The target is a DUF1320 domain-containing protein from Pseudomonadaceae: MSYATYQNYLDEFGTDDVPEDGESRIPRAIEKSSRLADSYIRAGGLATPLVDELAIGDIRGHVLDIARYYAWSDNPGDELRKRYEDATRWFEGLASGRNRLQTSEQSSVKTGFHNVRIIRS

The starting binder is a nanobody: EVQLVESGGGLVQPGGSLTLSCAASGFSISNYIAAWYRQAPGKKRELVAGILPGNIKDYMDSVKGRFTISRDNAKNSVYLQMNSLRAEDTAVYYCAADSFGSLDDYDYWGQGTLVTVSS

The site is mostly helical. The target offers basic side chains (R25, R28, K32, R35, R42) alongside nonpolar and aromatic ones (L36, Y40, Y70, Y84), and the binder meets them chiefly with its CDR2 and CDR3 loops. Numbering runs sequentially along each chain, with no antibody scheme.

Nothing here has been assayed; all structures and effects on binding are a model's predictions. Each mutant is made from, and compared with, the template, meaning the best binder so far.

Problem: Could you tell me whether K57Y/D98Y/S99A improves this binder's affinity for the target?

Solution: No, predicted affinity is steady, so the template stays. In CDR3, D98 loses its salt bridge and S99 its backbone hydrogen bond, both to target K32, and D105 loses its bridge to target R35. A new backbone hydrogen bond from binder F100 to target Y70 may compensate. Position 57 in CDR2 only grazes target A43 either way.

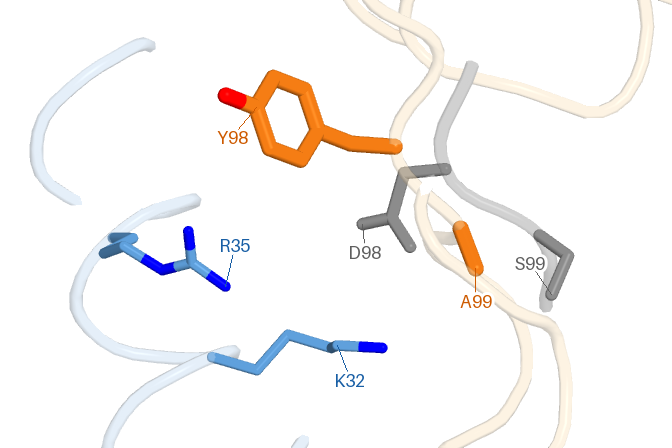
D98Y/S99A beside target K32 and R35, with old side chains gray, new ones orange and target residues blue. Each close-up shows one of several predicted models, with close polar atoms joined by dashes; the text goes by what most predictions agree on, which may be fewer bonds.

Problem: What does I56L do to the binder's affinity?

Solution: It lowers predicted affinity. I56 in CDR2 rests against target Y40 and A95, whereas the mutant cannot be placed reliably. Leucine is similarly greasy, so shape probably matters here.

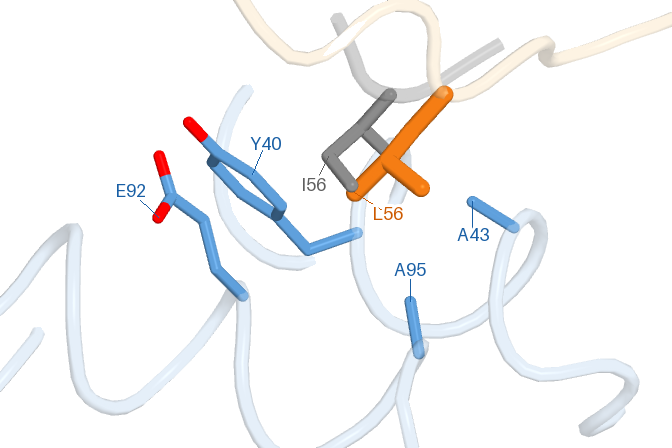
I56L with target Y40, A43, E92 and A95.

Problem: Does L103I make the binder stickier to the target?

Solution: No, it is modelled as about equally sticky, and is not kept. Both side chains at this CDR3 position lie against target R25, R28, A29 and Y70. Binder D104 gains a salt bridge to target R25 while binder D105 loses its own to target R35, plausibly an even trade.

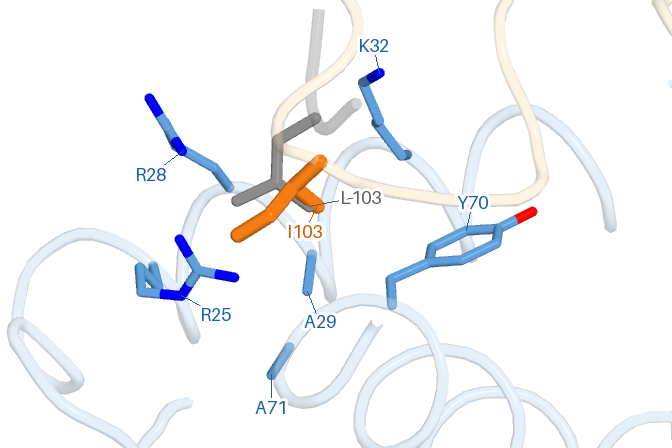
L103I among target R25, R28, A29 and Y70.

Problem: Would you say whether L52I improves affinity?

Solution: No, computed affinity drops. L52 in CDR2 sits against target L36, S39 and Y40, and the mutant has no dependable pose. Branching closer to the backbone may spoil that fit.

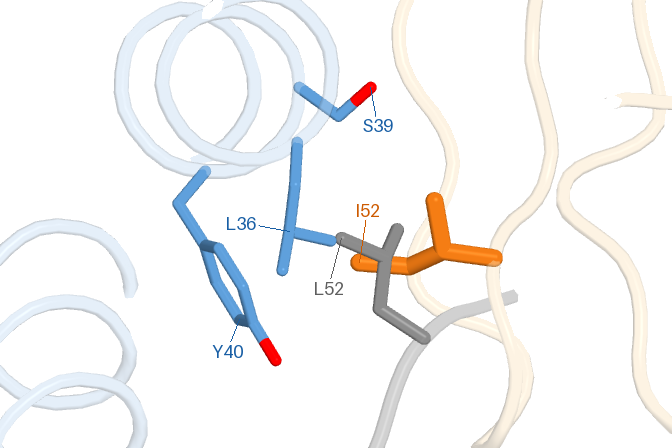
L52I with target L36, S39 and Y40.

Problem: What does L103W do to affinity?

Solution: It lowers predicted affinity sharply. The model finds no convincing placement, perhaps because tryptophan is too large for leucine's space among target R25, R28, A29 and Y70.

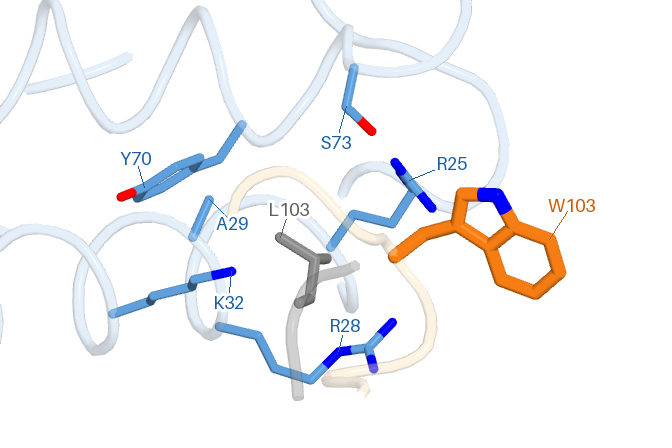
L103W laid onto the template's pose, near target R25, R28, A29 and Y70.

Problem: Does I56N make the binder stickier?

Solution: No, it is predicted to be less sticky, and its pose is uncertain. A polar amide is probably a poor substitute for isoleucine's hydrocarbon against target Y40 and A95, where even leucine falls short.

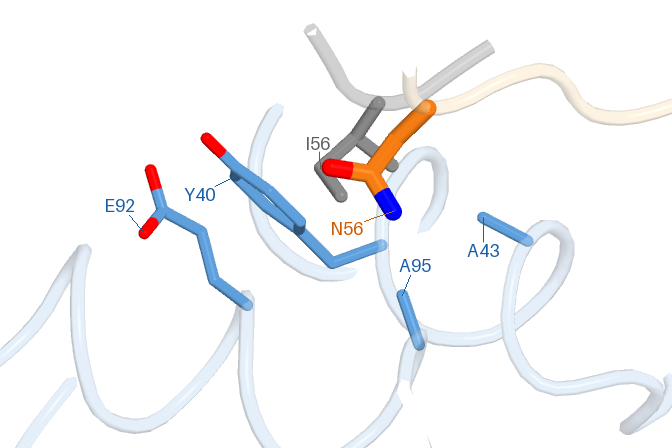
I56N beside target Y40, A43, E92 and A95.

Problem: Can you tell whether L52T improves affinity?

Solution: No, modelled affinity drops steeply, and no trustworthy pose emerges. Threonine branches early, as isoleucine does, and is also smaller and more polar, so it likely covers target L36 and Y40 poorly.

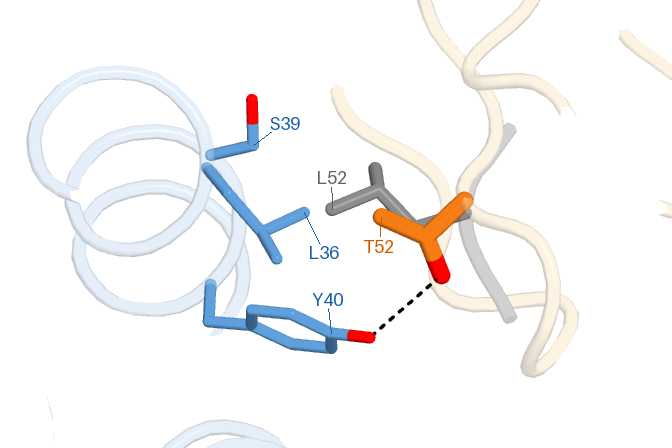
L52T facing target L36, S39 and Y40.

Problem: What does F100V do to affinity?

Solution: Nothing meaningful; predicted affinity holds steady, and the template is unchanged. This CDR3 residue trades ring packing against target Y84 for backbone hydrogen bonds to target Y70 and Y84. Nearby salt bridges rearrange, and the gains and losses seem to cancel.

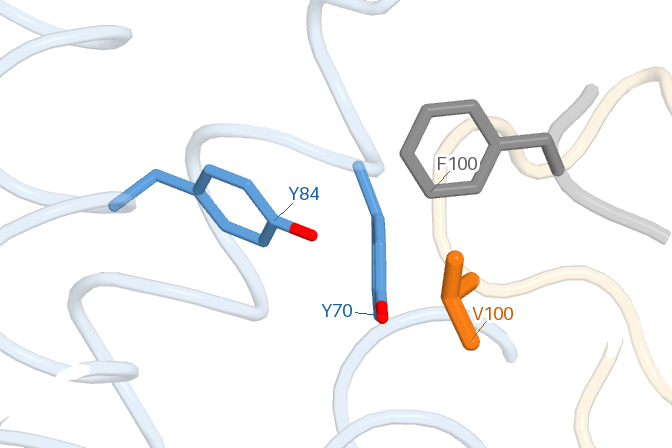
F100V with target Y70 and Y84, the old binder laid onto the new pose.

Problem: Does S102A make the binder stickier?

Solution: No, it is computed to be less sticky. S102 in CDR3 has a backbone hydrogen bond to target K32, and the mutant's placement is unreliable. Alanine retains the backbone, so that contact may not explain the loss; the hydroxyl might support the loop's shape.

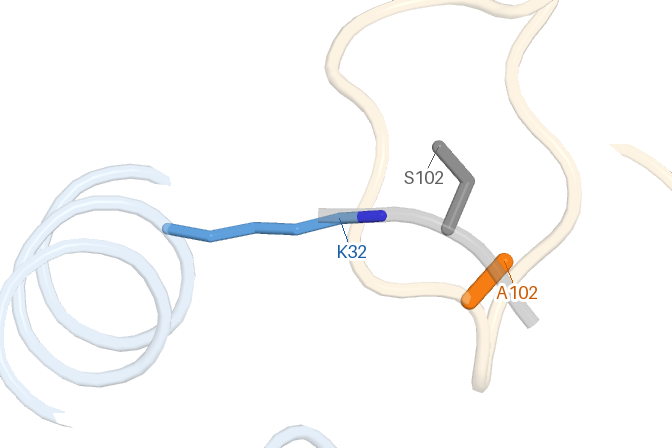
S102A beside target K32.

Problem: Could you tell me whether G101S improves affinity?

Solution: Yes, predicted affinity improves, and this mutant becomes the template. Both residues merely brush target S73, so the contacts offer no explanation. Replacing flexible glycine may steady CDR3.

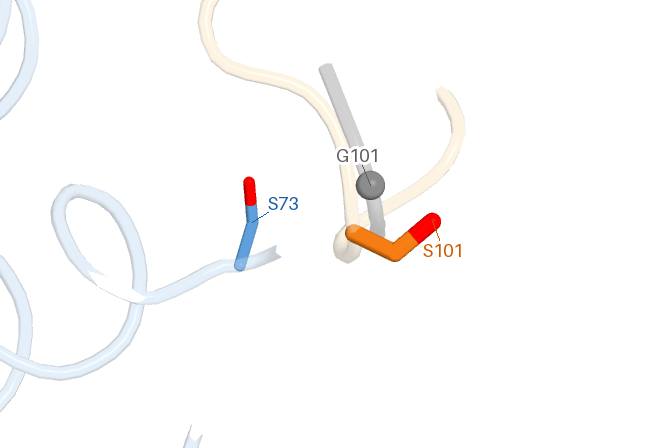
G101S beside target S73.

Problem: What does D58L do to affinity?

Solution: It greatly lowers expected affinity. D58 in CDR2 nestles against target S39 and R42, with a hydrogen bond to the first and a salt bridge to the second. Leucine's side chain can make neither, which probably explains why the mutant finds no reliable pose.

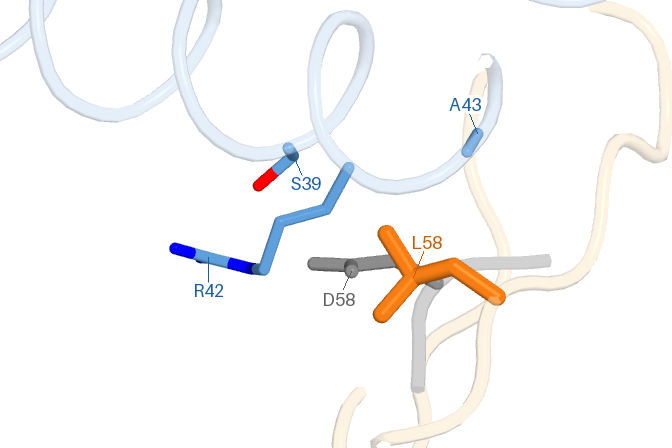
D58L with target S39, R42 and A43.

Problem: Does S101R make the binder stickier?

Solution: No, it is predicted to be about equally sticky, so serine stays. Arginine only skims target Y69 and Y70, as serine skims target S73. This fits the idea that simply not being glycine is what counts here.

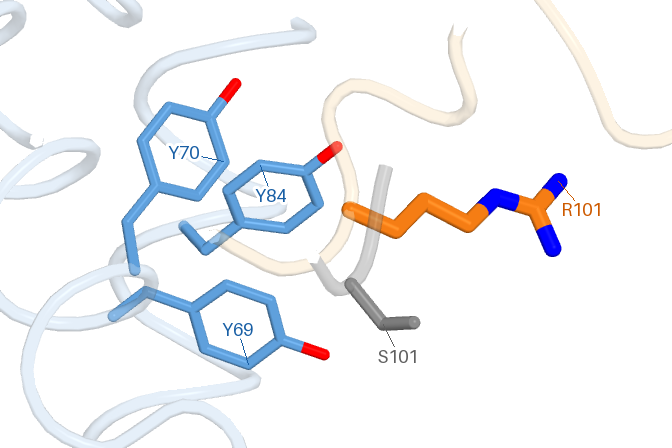
S101R near target Y69, Y70 and Y84.

Problem: Would you say whether L52Y improves affinity?

Solution: No, computed affinity drops. Tyrosine keeps leucine's contacts with target S39 and Y40, reaches target L36 and forms a hydrogen bond to S39. However, binder D58 loses its own bond to that serine, so the larger ring may be disturbing a more useful arrangement.

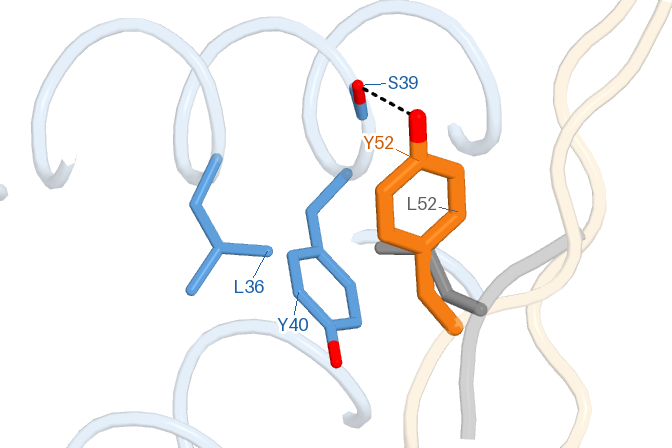
L52Y against target L36, S39 and Y40.

Problem: What does F100L do to affinity?

Solution: It raises predicted affinity, and the swap joins G101S in the template. With S101 present, phenylalanine only grazes target Y69, Y70 and Y84, whereas leucine settles against target L36. Its flexible, nonpolar side chain apparently fits this surface better than a flat ring.

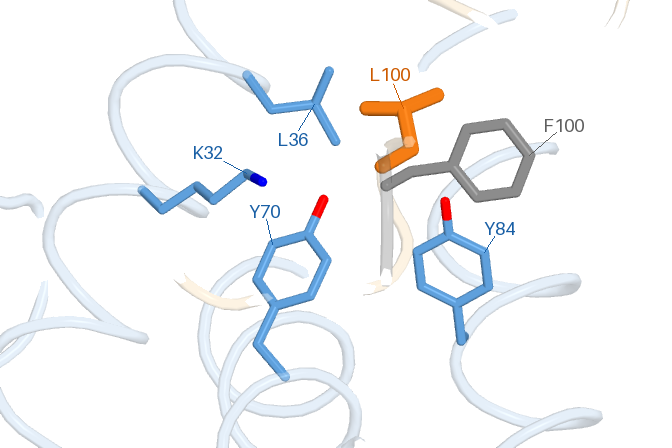
F100L among target K32, L36, Y70 and Y84.

Problem: Does G54K make the binder stickier?

Solution: Yes, it is modelled as stickier, and the swap is carried forward. G54 in CDR2 has no lasting target contact, while lysine lies against target E92 and forms a salt bridge with it. Reaching an opposite charge is the likely benefit.

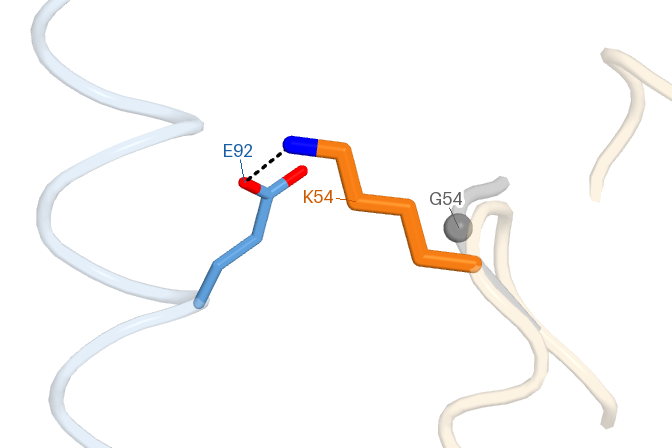
G54K beside target E92.

Problem: Can you tell whether L103K improves affinity?

Solution: No, predicted affinity drops sharply. Leucine lies against target R25, R28 and A29, but lysine moves to target Y69 and S73, possibly repelled by the arginines. Backbone hydrogen bonds appear elsewhere, yet the binder loses D58's bond to target S39, M60's contact with target R42 and D98's bridge to target K32.

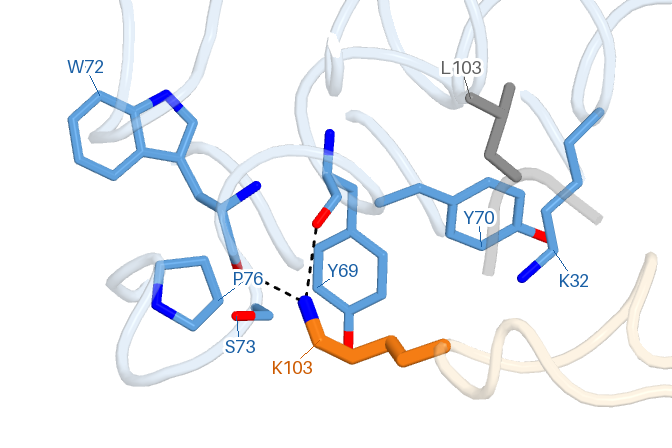
L103K near target Y69, Y70 and S73, the old binder laid onto the new pose.

Problem: What does I33Y/K57Y/L103I do to affinity?

Solution: It raises computed affinity, and all three swaps enter the template. Position 33 in CDR1 shifts its glancing contact from target L36 to S39, and position 57 still just brushes target A43. I103 keeps leucine's contacts and adds target Y70, while binder L100 gains backbone hydrogen bonds to target Y70 and Y84. No single swap can take the credit, and L103I alone is neutral on the starting binder.

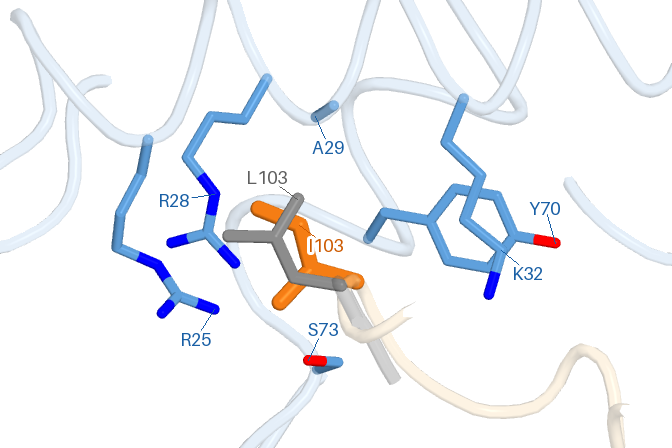
L103I with target R25, R28, A29 and Y70.

Problem: Does D98W make the binder stickier?

Solution: No, it is expected to be less sticky. Tryptophan spreads over target K32, R35 and L36 but gives up the salt bridge to K32. Despite some new contacts elsewhere, binder L100 leaves target L36, and binder D104 loses its bonds to target R28 and K32. Tyrosine is tolerated here within K57Y/D98Y/S99A, so crowding may matter as well as lost charge.

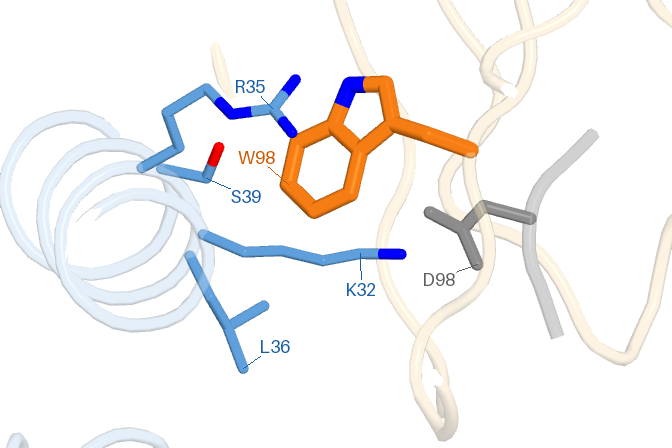
D98W beside target K32, R35, L36 and S39.

Problem: Could you tell me whether L100V improves affinity?

Solution: No, predicted affinity drops. Valine retains the contact with target L36 and the backbone bonds to target Y70 and Y84, so local contacts do not explain it. The shorter side chain may shift the binder: contacts form elsewhere, but its D58, M60 and D98 lose interactions with target S39, R42 and K32, respectively.

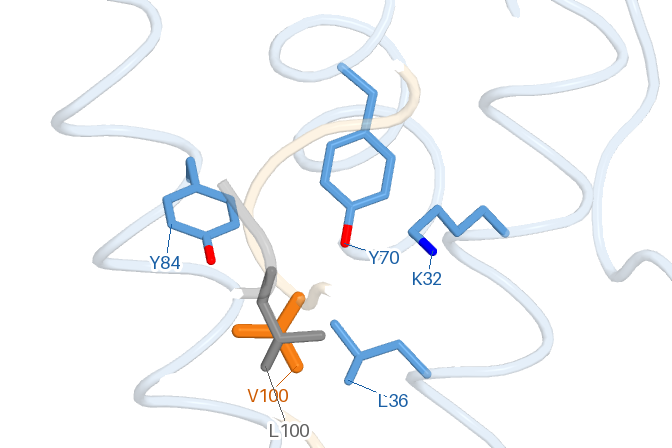
L100V among target K32, L36, Y70 and Y84.

The best design overall carries I33Y/G54K/K57Y/F100L/G101S/L103I. It is predicted to bind far better than the start, with a confidently modelled interface.

Its sequence is: EVQLVESGGGLVQPGGSLTLSCAASGFSISNYYAAWYRQAPGKKRELVAGILPKNIYDYMDSVKGRFTISRDNAKNSVYLQMNSLRAEDTAVYYCAADSLSSIDDYDYWGQGTLVTVSS

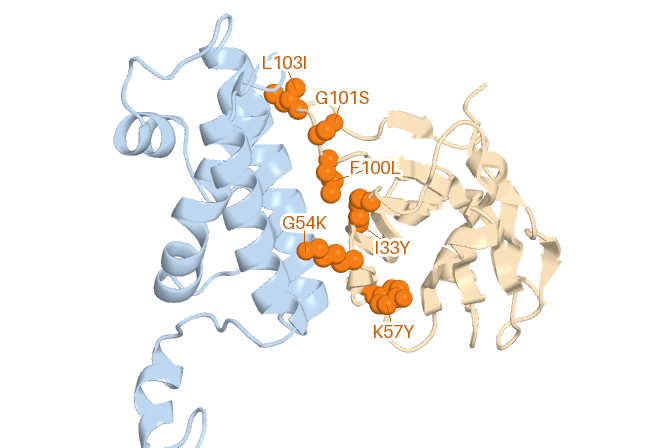
The final complex, with the target pale blue, the binder pale orange and side chains that differ from the start as orange spheres.

Against this target, the predictions favor medium-sized nonpolar side chains flanked by complementary charges. In CDR2, that means L52 and I56 against target Y40, D58 paired with target S39 and R42, and K54 reaching target E92. In CDR3, they favor L100 against target L36, isoleucine or leucine at 103, serine at 102, and serine or arginine over glycine at 101. The binder's acidic D98, D104 and D105 meet target K32, R28 and R35, although those pairings vary between mutants. Binder Y33 and Y57 have no separately established benefit.

The predictions argue most strongly against leucine at binder position 58, threonine at 52, and bulk or positive charge at 103. They also disfavor tryptophan at 98 and changes of shape at 52, 56 and 100, where even a conservative swap can cost modelled affinity.